# Fitting a Helical Minibinder to a Tetratricopeptide Repeat Protein

A helical surface that mixes aliphatic side chains with amides and charged groups poses a double problem. A binder must cover the nonpolar patches without crowding them, while leaving polar neighbours with either a partner or access to water. Here the surface belongs to a tetratricopeptide repeat protein from Mixta, and the binder has 67 residues. All structures are computed, and every verdict on binding is a prediction drawn from the modelled interface rather than a measurement.

Target sequence: MKKYAISDKAGKKEALEGIAILAHKNKLNENVIRIYVSLFSSNGEYKEAIKVLESLNKESPASALLLQECMLKDRIHHHDLACYKKALSIAENKGVRNTDHLIVLYFSGDKRFNEEKEKYLSHNSNDSIISIFDKERDAVLKEIYPN

Starting binder: DIEDELEELLEIAAEVGLISLIFILRYLLDFVREIENDDDDDDDDEEVAELLLKYFAKYIEKAAKSK

The binder engages mainly through helices 2 and 3. Each round makes substitutions in the baseline, the best design so far. Target residues are identified as such; all others belong to the binder.

## Round 1: Leu28→Gln and Glu34→Arg

With these helix 2 substitutions, the modelled interface deteriorates sharply. Leu28 originally rests on target Ile35, and Glu34 hydrogen-bonds to target Asn29 and Asn31. The variant has no reliable pose, so its contacts cannot reveal whether the added polarity or the reversed charge is responsible.

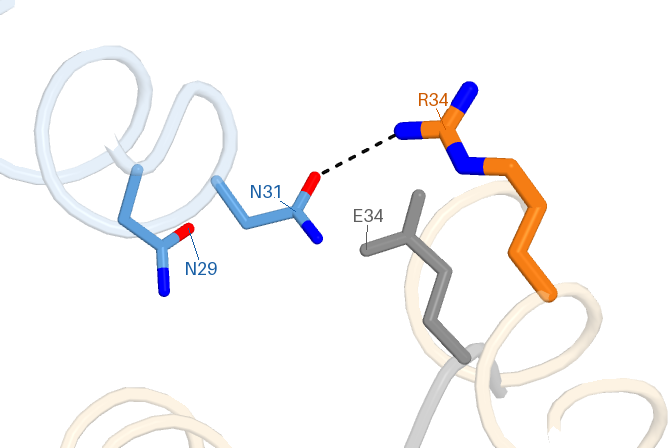
Glu34→Arg beside target Asn29 and Asn31, with the old side chain gray, the new one orange and target residues blue. The close-ups each come from a single predicted structure, whose polar contacts are dashed; a bond that most other predictions lack is treated as absent in the text.

## Round 2: Leu28→Ile and Phe31→Lys

The modelled interaction gets weaker. Leu28 and Phe31 cover target Ile35, Leu22 and Val32, whereas neither replacement keeps a consistent contact and the binder docks differently. A charged lysine plausibly suits this greasy patch poorly, though isoleucine's altered branching may also matter.

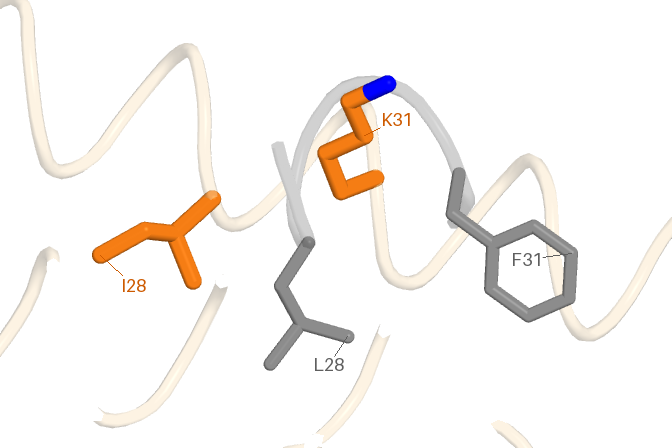
Phe31→Lys and Leu28→Ile, with the old binder superimposed on the new pose and no target residue near enough to draw.

## Round 3: Glu34→Asn and Asp42→Glu

This pair also weakens the modelled interaction. The shorter Asn34 gives up the hydrogen bonds to target Asn29 and Asn31. In the loop, Glu42 keeps aspartate's charge but loses its salt bridge to target Lys25. The starting design remains the baseline.

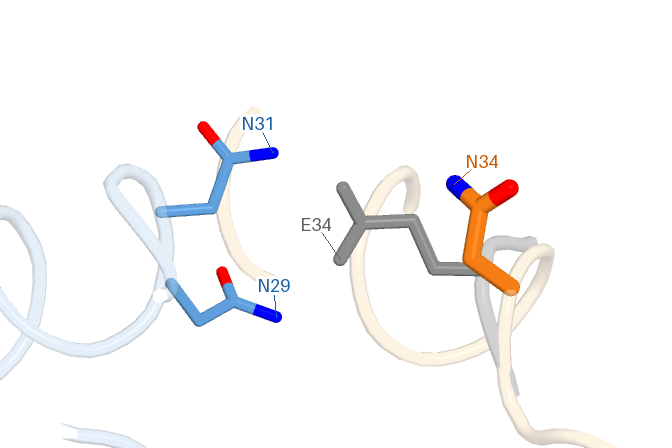
Glu34→Asn near target Asn29 and Asn31.

## Round 4: Asp45→Glu

The modelled interface improves, and Glu45 enters the baseline. In helix 3, Asp45 only grazes target Leu22, Lys25 and Asn26. Glutamate lies against that leucine, probably helped by its extra methylene. Elsewhere, Asp30 gains a salt bridge to target Arg34, while Tyr27 leaves target Ile35.

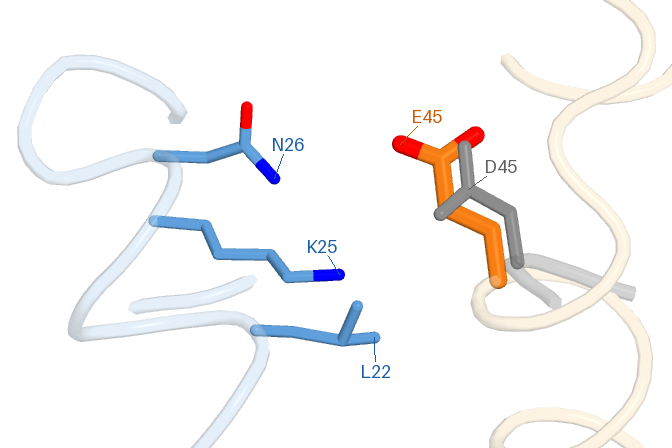
Asp45→Glu with target Leu22, Lys25 and Asn26.

## Round 5: Tyr27→Gln and Val48→Phe

A much weaker modelled interaction results. Gln27, in helix 2, preserves tyrosine's contact with target Arg34 and hydrogen-bonds to target Ser38. Phe48, in helix 3, keeps target Ile19 and Leu22 and trades Gly18 for Val32 and Ile35. However, Phe31 loses target Leu22 and Glu34 loses target Asn29, suggesting a disturbed fit.

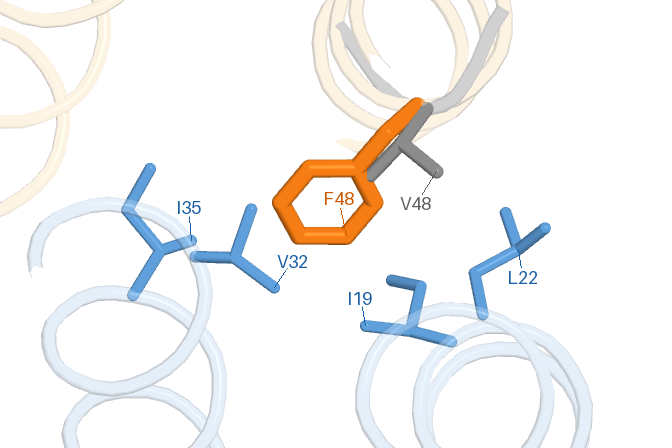
Val48→Phe among target Ile19, Leu22, Val32 and Ile35, with the old binder superimposed on the new pose.

## Round 6: Leu52→Ala and Tyr59→Glu

The modelled interaction gets stronger, and both helix 3 substitutions are kept. Leu52 presses on target Ala15 and Ile35; alanine merely brushes the surface. Glu59 exchanges tyrosine's packing on target Tyr4 and Ala5 for a salt bridge to target Lys12. The pose shifts, bringing Ile19, Ser20 and Phe23 against target Ile129, Ile144 and Ile132, respectively. Reduced bulk, charge pairing or both may allow this reseating.

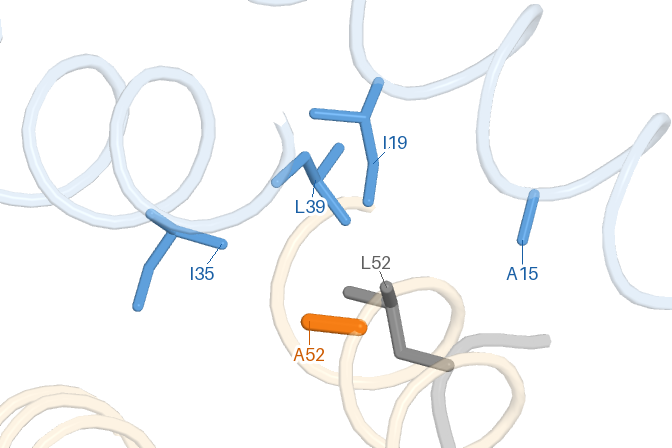
Leu52→Ala near target Ala15, Ile19, Ile35 and Leu39.

## Round 7: Glu5→Ile and Phe56→Met

The modelled interface is essentially unchanged, so the baseline stands. In helix 1, Glu5 has no lasting contact, and isoleucine only skims target Tyr4. In helix 3, Met56 surrenders most of phenylalanine's packing on target Ser38 and Leu39, suggesting that this ring is dispensable.

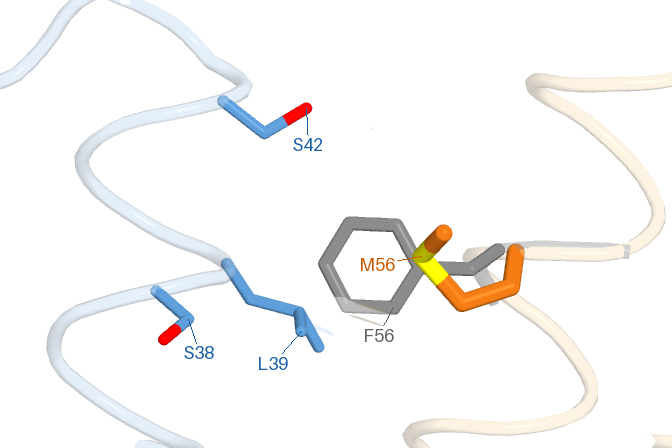
Phe56→Met near target Ser38, Leu39 and Ser42.

## Round 8: Val48→Phe

Made alone, this substitution weakens the modelled interaction. Val48 now nestles against target Leu22, Val32 and Ile35. Phenylalanine adds target Ile19, but the hydrogen bonds from Asp44 to target Asn26 and from Glu45 to target Asn29 disappear. The larger side chain probably displaces its neighbours, offsetting the extra nonpolar contact.

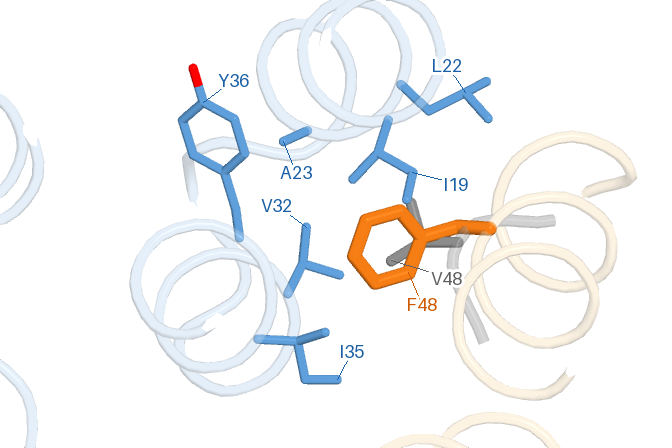
Val48→Phe surrounded by target Ile19, Leu22, Ala23, Val32, Ile35 and Tyr36.

## Round 9: Val48→Ile and Tyr55→Glu

The modelled interface deteriorates severely. Ile48 leaves target Val32 and Ile35 for Gly18 and Ile19. Farther along helix 3, Tyr55 spans target Lys12, Ala15 and Leu39 and hydrogen-bonds to target Asn43. Glutamate reaches only target Gly11 and Lys12, bonding to the latter's backbone. Either the displaced packing or the lost aromatic surface could be costly.

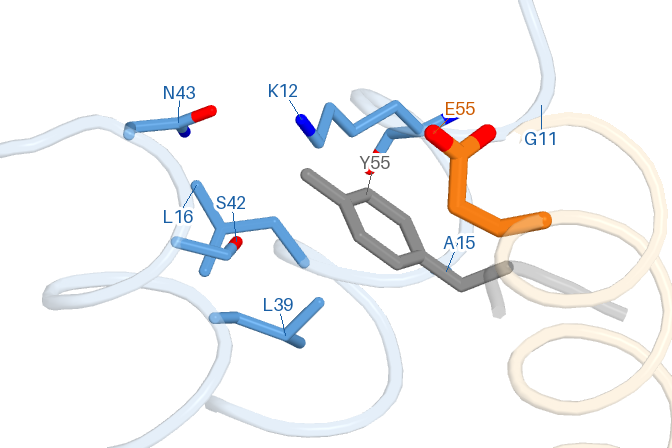
Tyr55→Glu with nearby target residues, including Lys12, Ala15, Leu39 and Asn43.

## Round 10: Leu51→Ala and Glu59→Lys

Here the modelled interaction becomes far weaker. Leu51, in helix 3, covers target Ala15, Gly18 and Ile19, but alanine reaches only Ala15. Lys59 forfeits the salt bridge to target Lys12 and brings a like charge. Both changes are chemically unpromising, and their effects cannot be separated.

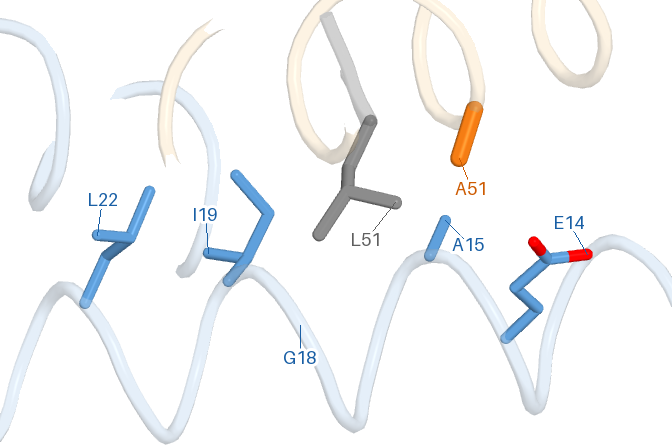
Leu51→Ala opposite target Glu14, Ala15, Gly18, Ile19 and Leu22.

## Round 11: Phe56→Leu and Lys58→Ala

The modelled interface improves, making this variant the baseline. Leu56 withdraws from target Ser38 and Leu39. Ala58 settles against target Lys12, which Lys58 scarcely meets, so relief of charge repulsion may contribute. Meanwhile, Tyr27 gains a hydrogen bond to target Asn31 and packing on target Ile35, and Tyr55 gains a hydrogen bond to target Ser42.

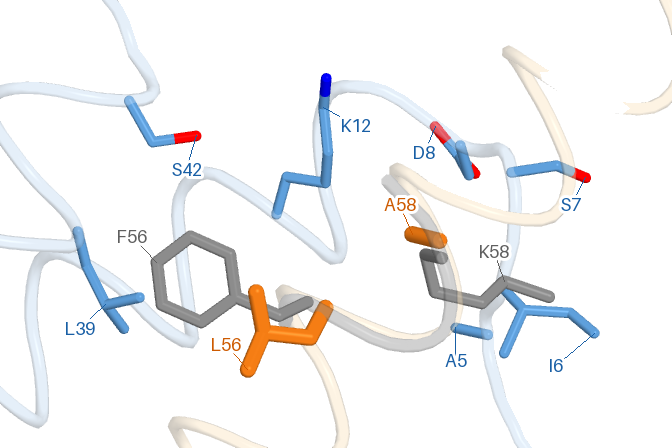
Lys58→Ala and Phe56→Leu with nearby target residues, including Asp8, Lys12, Leu39 and Ser42.

## Round 12: Ile19→Val

The modelled interaction holds about level, and Ile19 stays. Valine retains this helix 2 position's packing on target Ile129 and Ile132 and adds target Glu143. A smaller branched side chain apparently suffices.

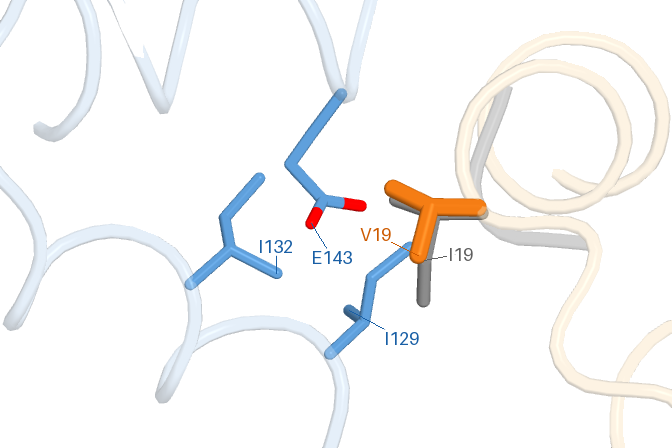
Ile19→Val against target Ile129, Ile132 and Glu143.

## Round 13: Phe23→Leu

Little changes in the modelled interface, and Phe23 is retained. From helix 2, its ring meets target Ile103, Ile129, Ile132 and Ile144. Leucine keeps only Ile129 and Ile144, which suggests that hydrophobicity matters more here than aromaticity.

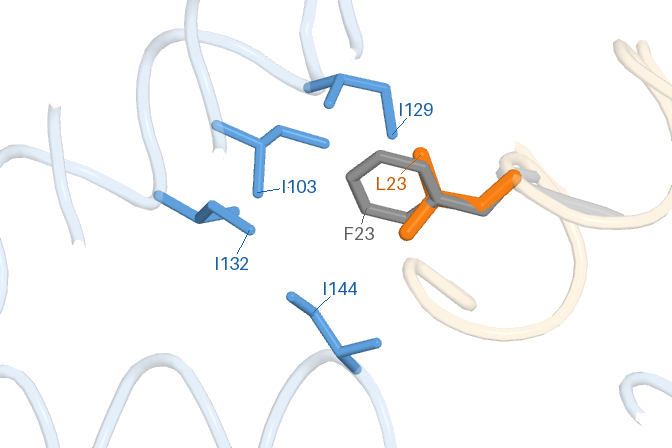
Phe23→Leu among target Ile103, Ile129, Ile132 and Ile144.

## Round 14: Tyr27→Gln and Phe31→Leu

Together these make the modelled interaction much weaker. Tyr27 lies across target Asn31, Arg34 and Ile35; glutamine offers only a hydrogen bond to target Ser38. Leu31 keeps phenylalanine's contact with target Asn31 but loses Ile35, which Val48 also releases. Uncovering that target isoleucine is a plausible cause.

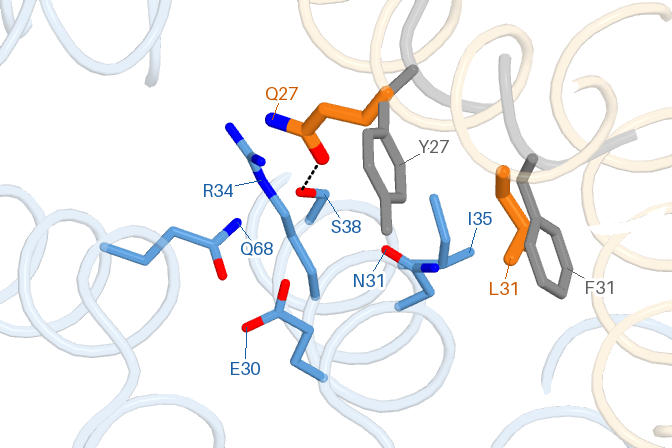
Tyr27→Gln and Phe31→Leu near target residues including Asn31, Arg34, Ile35 and Ser38.

## Round 15: Glu45→Gln and Val48→Phe

The modelled interface deteriorates. The neutral Gln45 loses glutamate's hydrogen bond to target Asn29. Phe48 extends valine's packing to target Ile19 and Ala23, while Asp44 loses its bond to target Asn26. Since Phe48 alone is unfavourable in round 8, glutamine's share is uncertain.

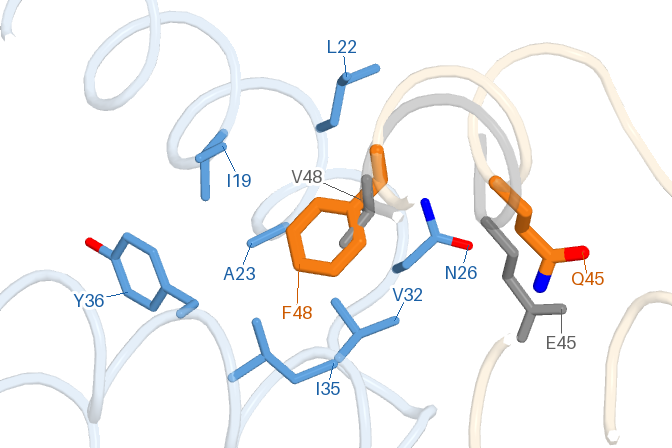
Val48→Phe and Glu45→Gln near target residues including Ile19, Leu22, Ala23 and Asn26.

## Round 16: Glu34→Asn and Asp44→Met

No clear change appears in the modelled interaction, and neither substitution is kept. Asn34 loses the hydrogen bond to target Asn31. In helix 3, Met44 replaces aspartate's salt bridge to target Lys25 and hydrogen bond to target Asn26 with packing on target Asn26 and Val32. That packing may compensate, or the polar links may contribute little.

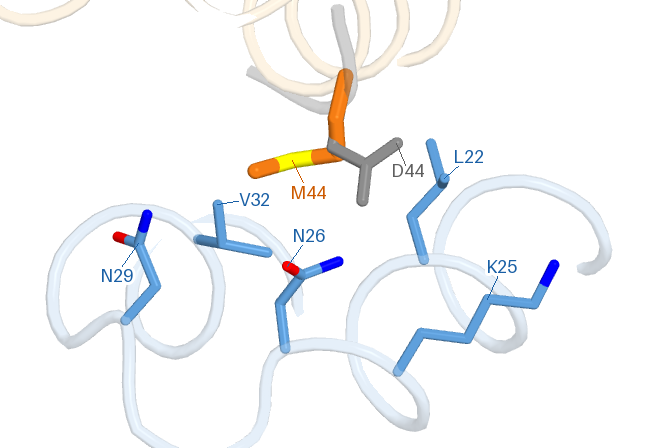
Asp44→Met near target Leu22, Lys25, Asn26, Asn29 and Val32.

## Round 17: Val48→Phe and Lys54→Ala

The modelled interaction weakens, leaving the baseline in place. Position 54, in helix 3, hardly engages the target as either residue. Phe48 again reaches beyond valine to target Ile19 and Ala23, while Tyr27, Asp44 and Glu45 lose hydrogen bonds to the target's asparagines, consistent with crowding.

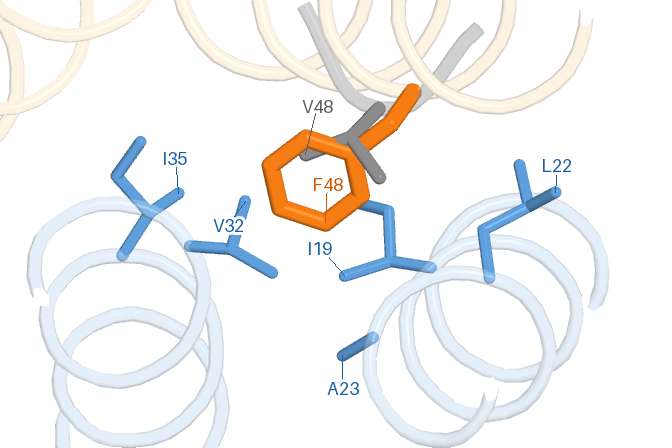
Val48→Phe among target Ile19, Leu22, Ala23, Val32 and Ile35.

## The resulting design

The best design comes from round 11 and carries Asp45→Glu, Leu52→Ala, Phe56→Leu, Lys58→Ala and Tyr59→Glu. Its interface is confidently predicted, and its modelled interaction is far stronger than the starting design's.

Final binder: DIEDELEELLEIAAEVGLISLIFILRYLLDFVREIENDDDDDDDEEEVAELALKYLAAEIEKAAKSK

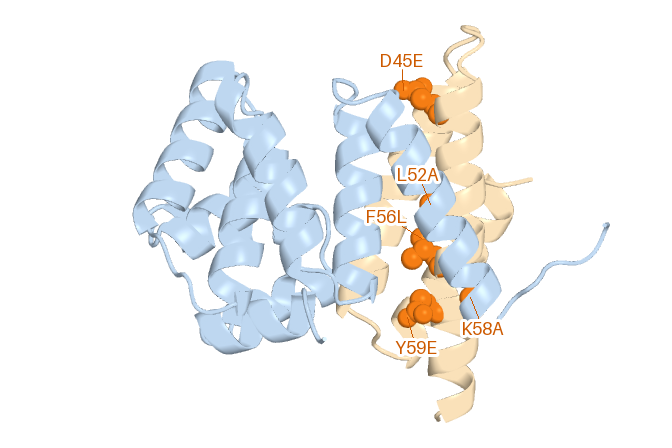
The final complex, with the target pale blue, the binder pale orange and side chains that differ from the start as orange spheres.

## What the predictions favor

On helix 2, the predictions favor hydrophobic residues at 19 and 23 against the target's isoleucine cluster, with some freedom in size. Tyr27, Leu28 and Phe31 cover target Ile35 and its surroundings. Every variant altering them fares worse, although each carries two substitutions.

On helix 3, the preferred pattern is a compact valine at 48, leucine at 51 over target Ala15, Gly18 and Ile19, and tyrosine at 55 for both packing and hydrogen bonding. Glutamate outperforms aspartate at 45. Alanine at 52 and 58, leucine at 56 and glutamate at 59, opposite target Lys12, are supported only as parts of paired substitutions.

The predictions argue most directly against phenylalanine at 48, whose extra packing repeatedly accompanies lost hydrogen bonds. More tentatively, they discourage positive charge near target Lys12 and polar replacements for the aromatic residues at 27, 31 and 55.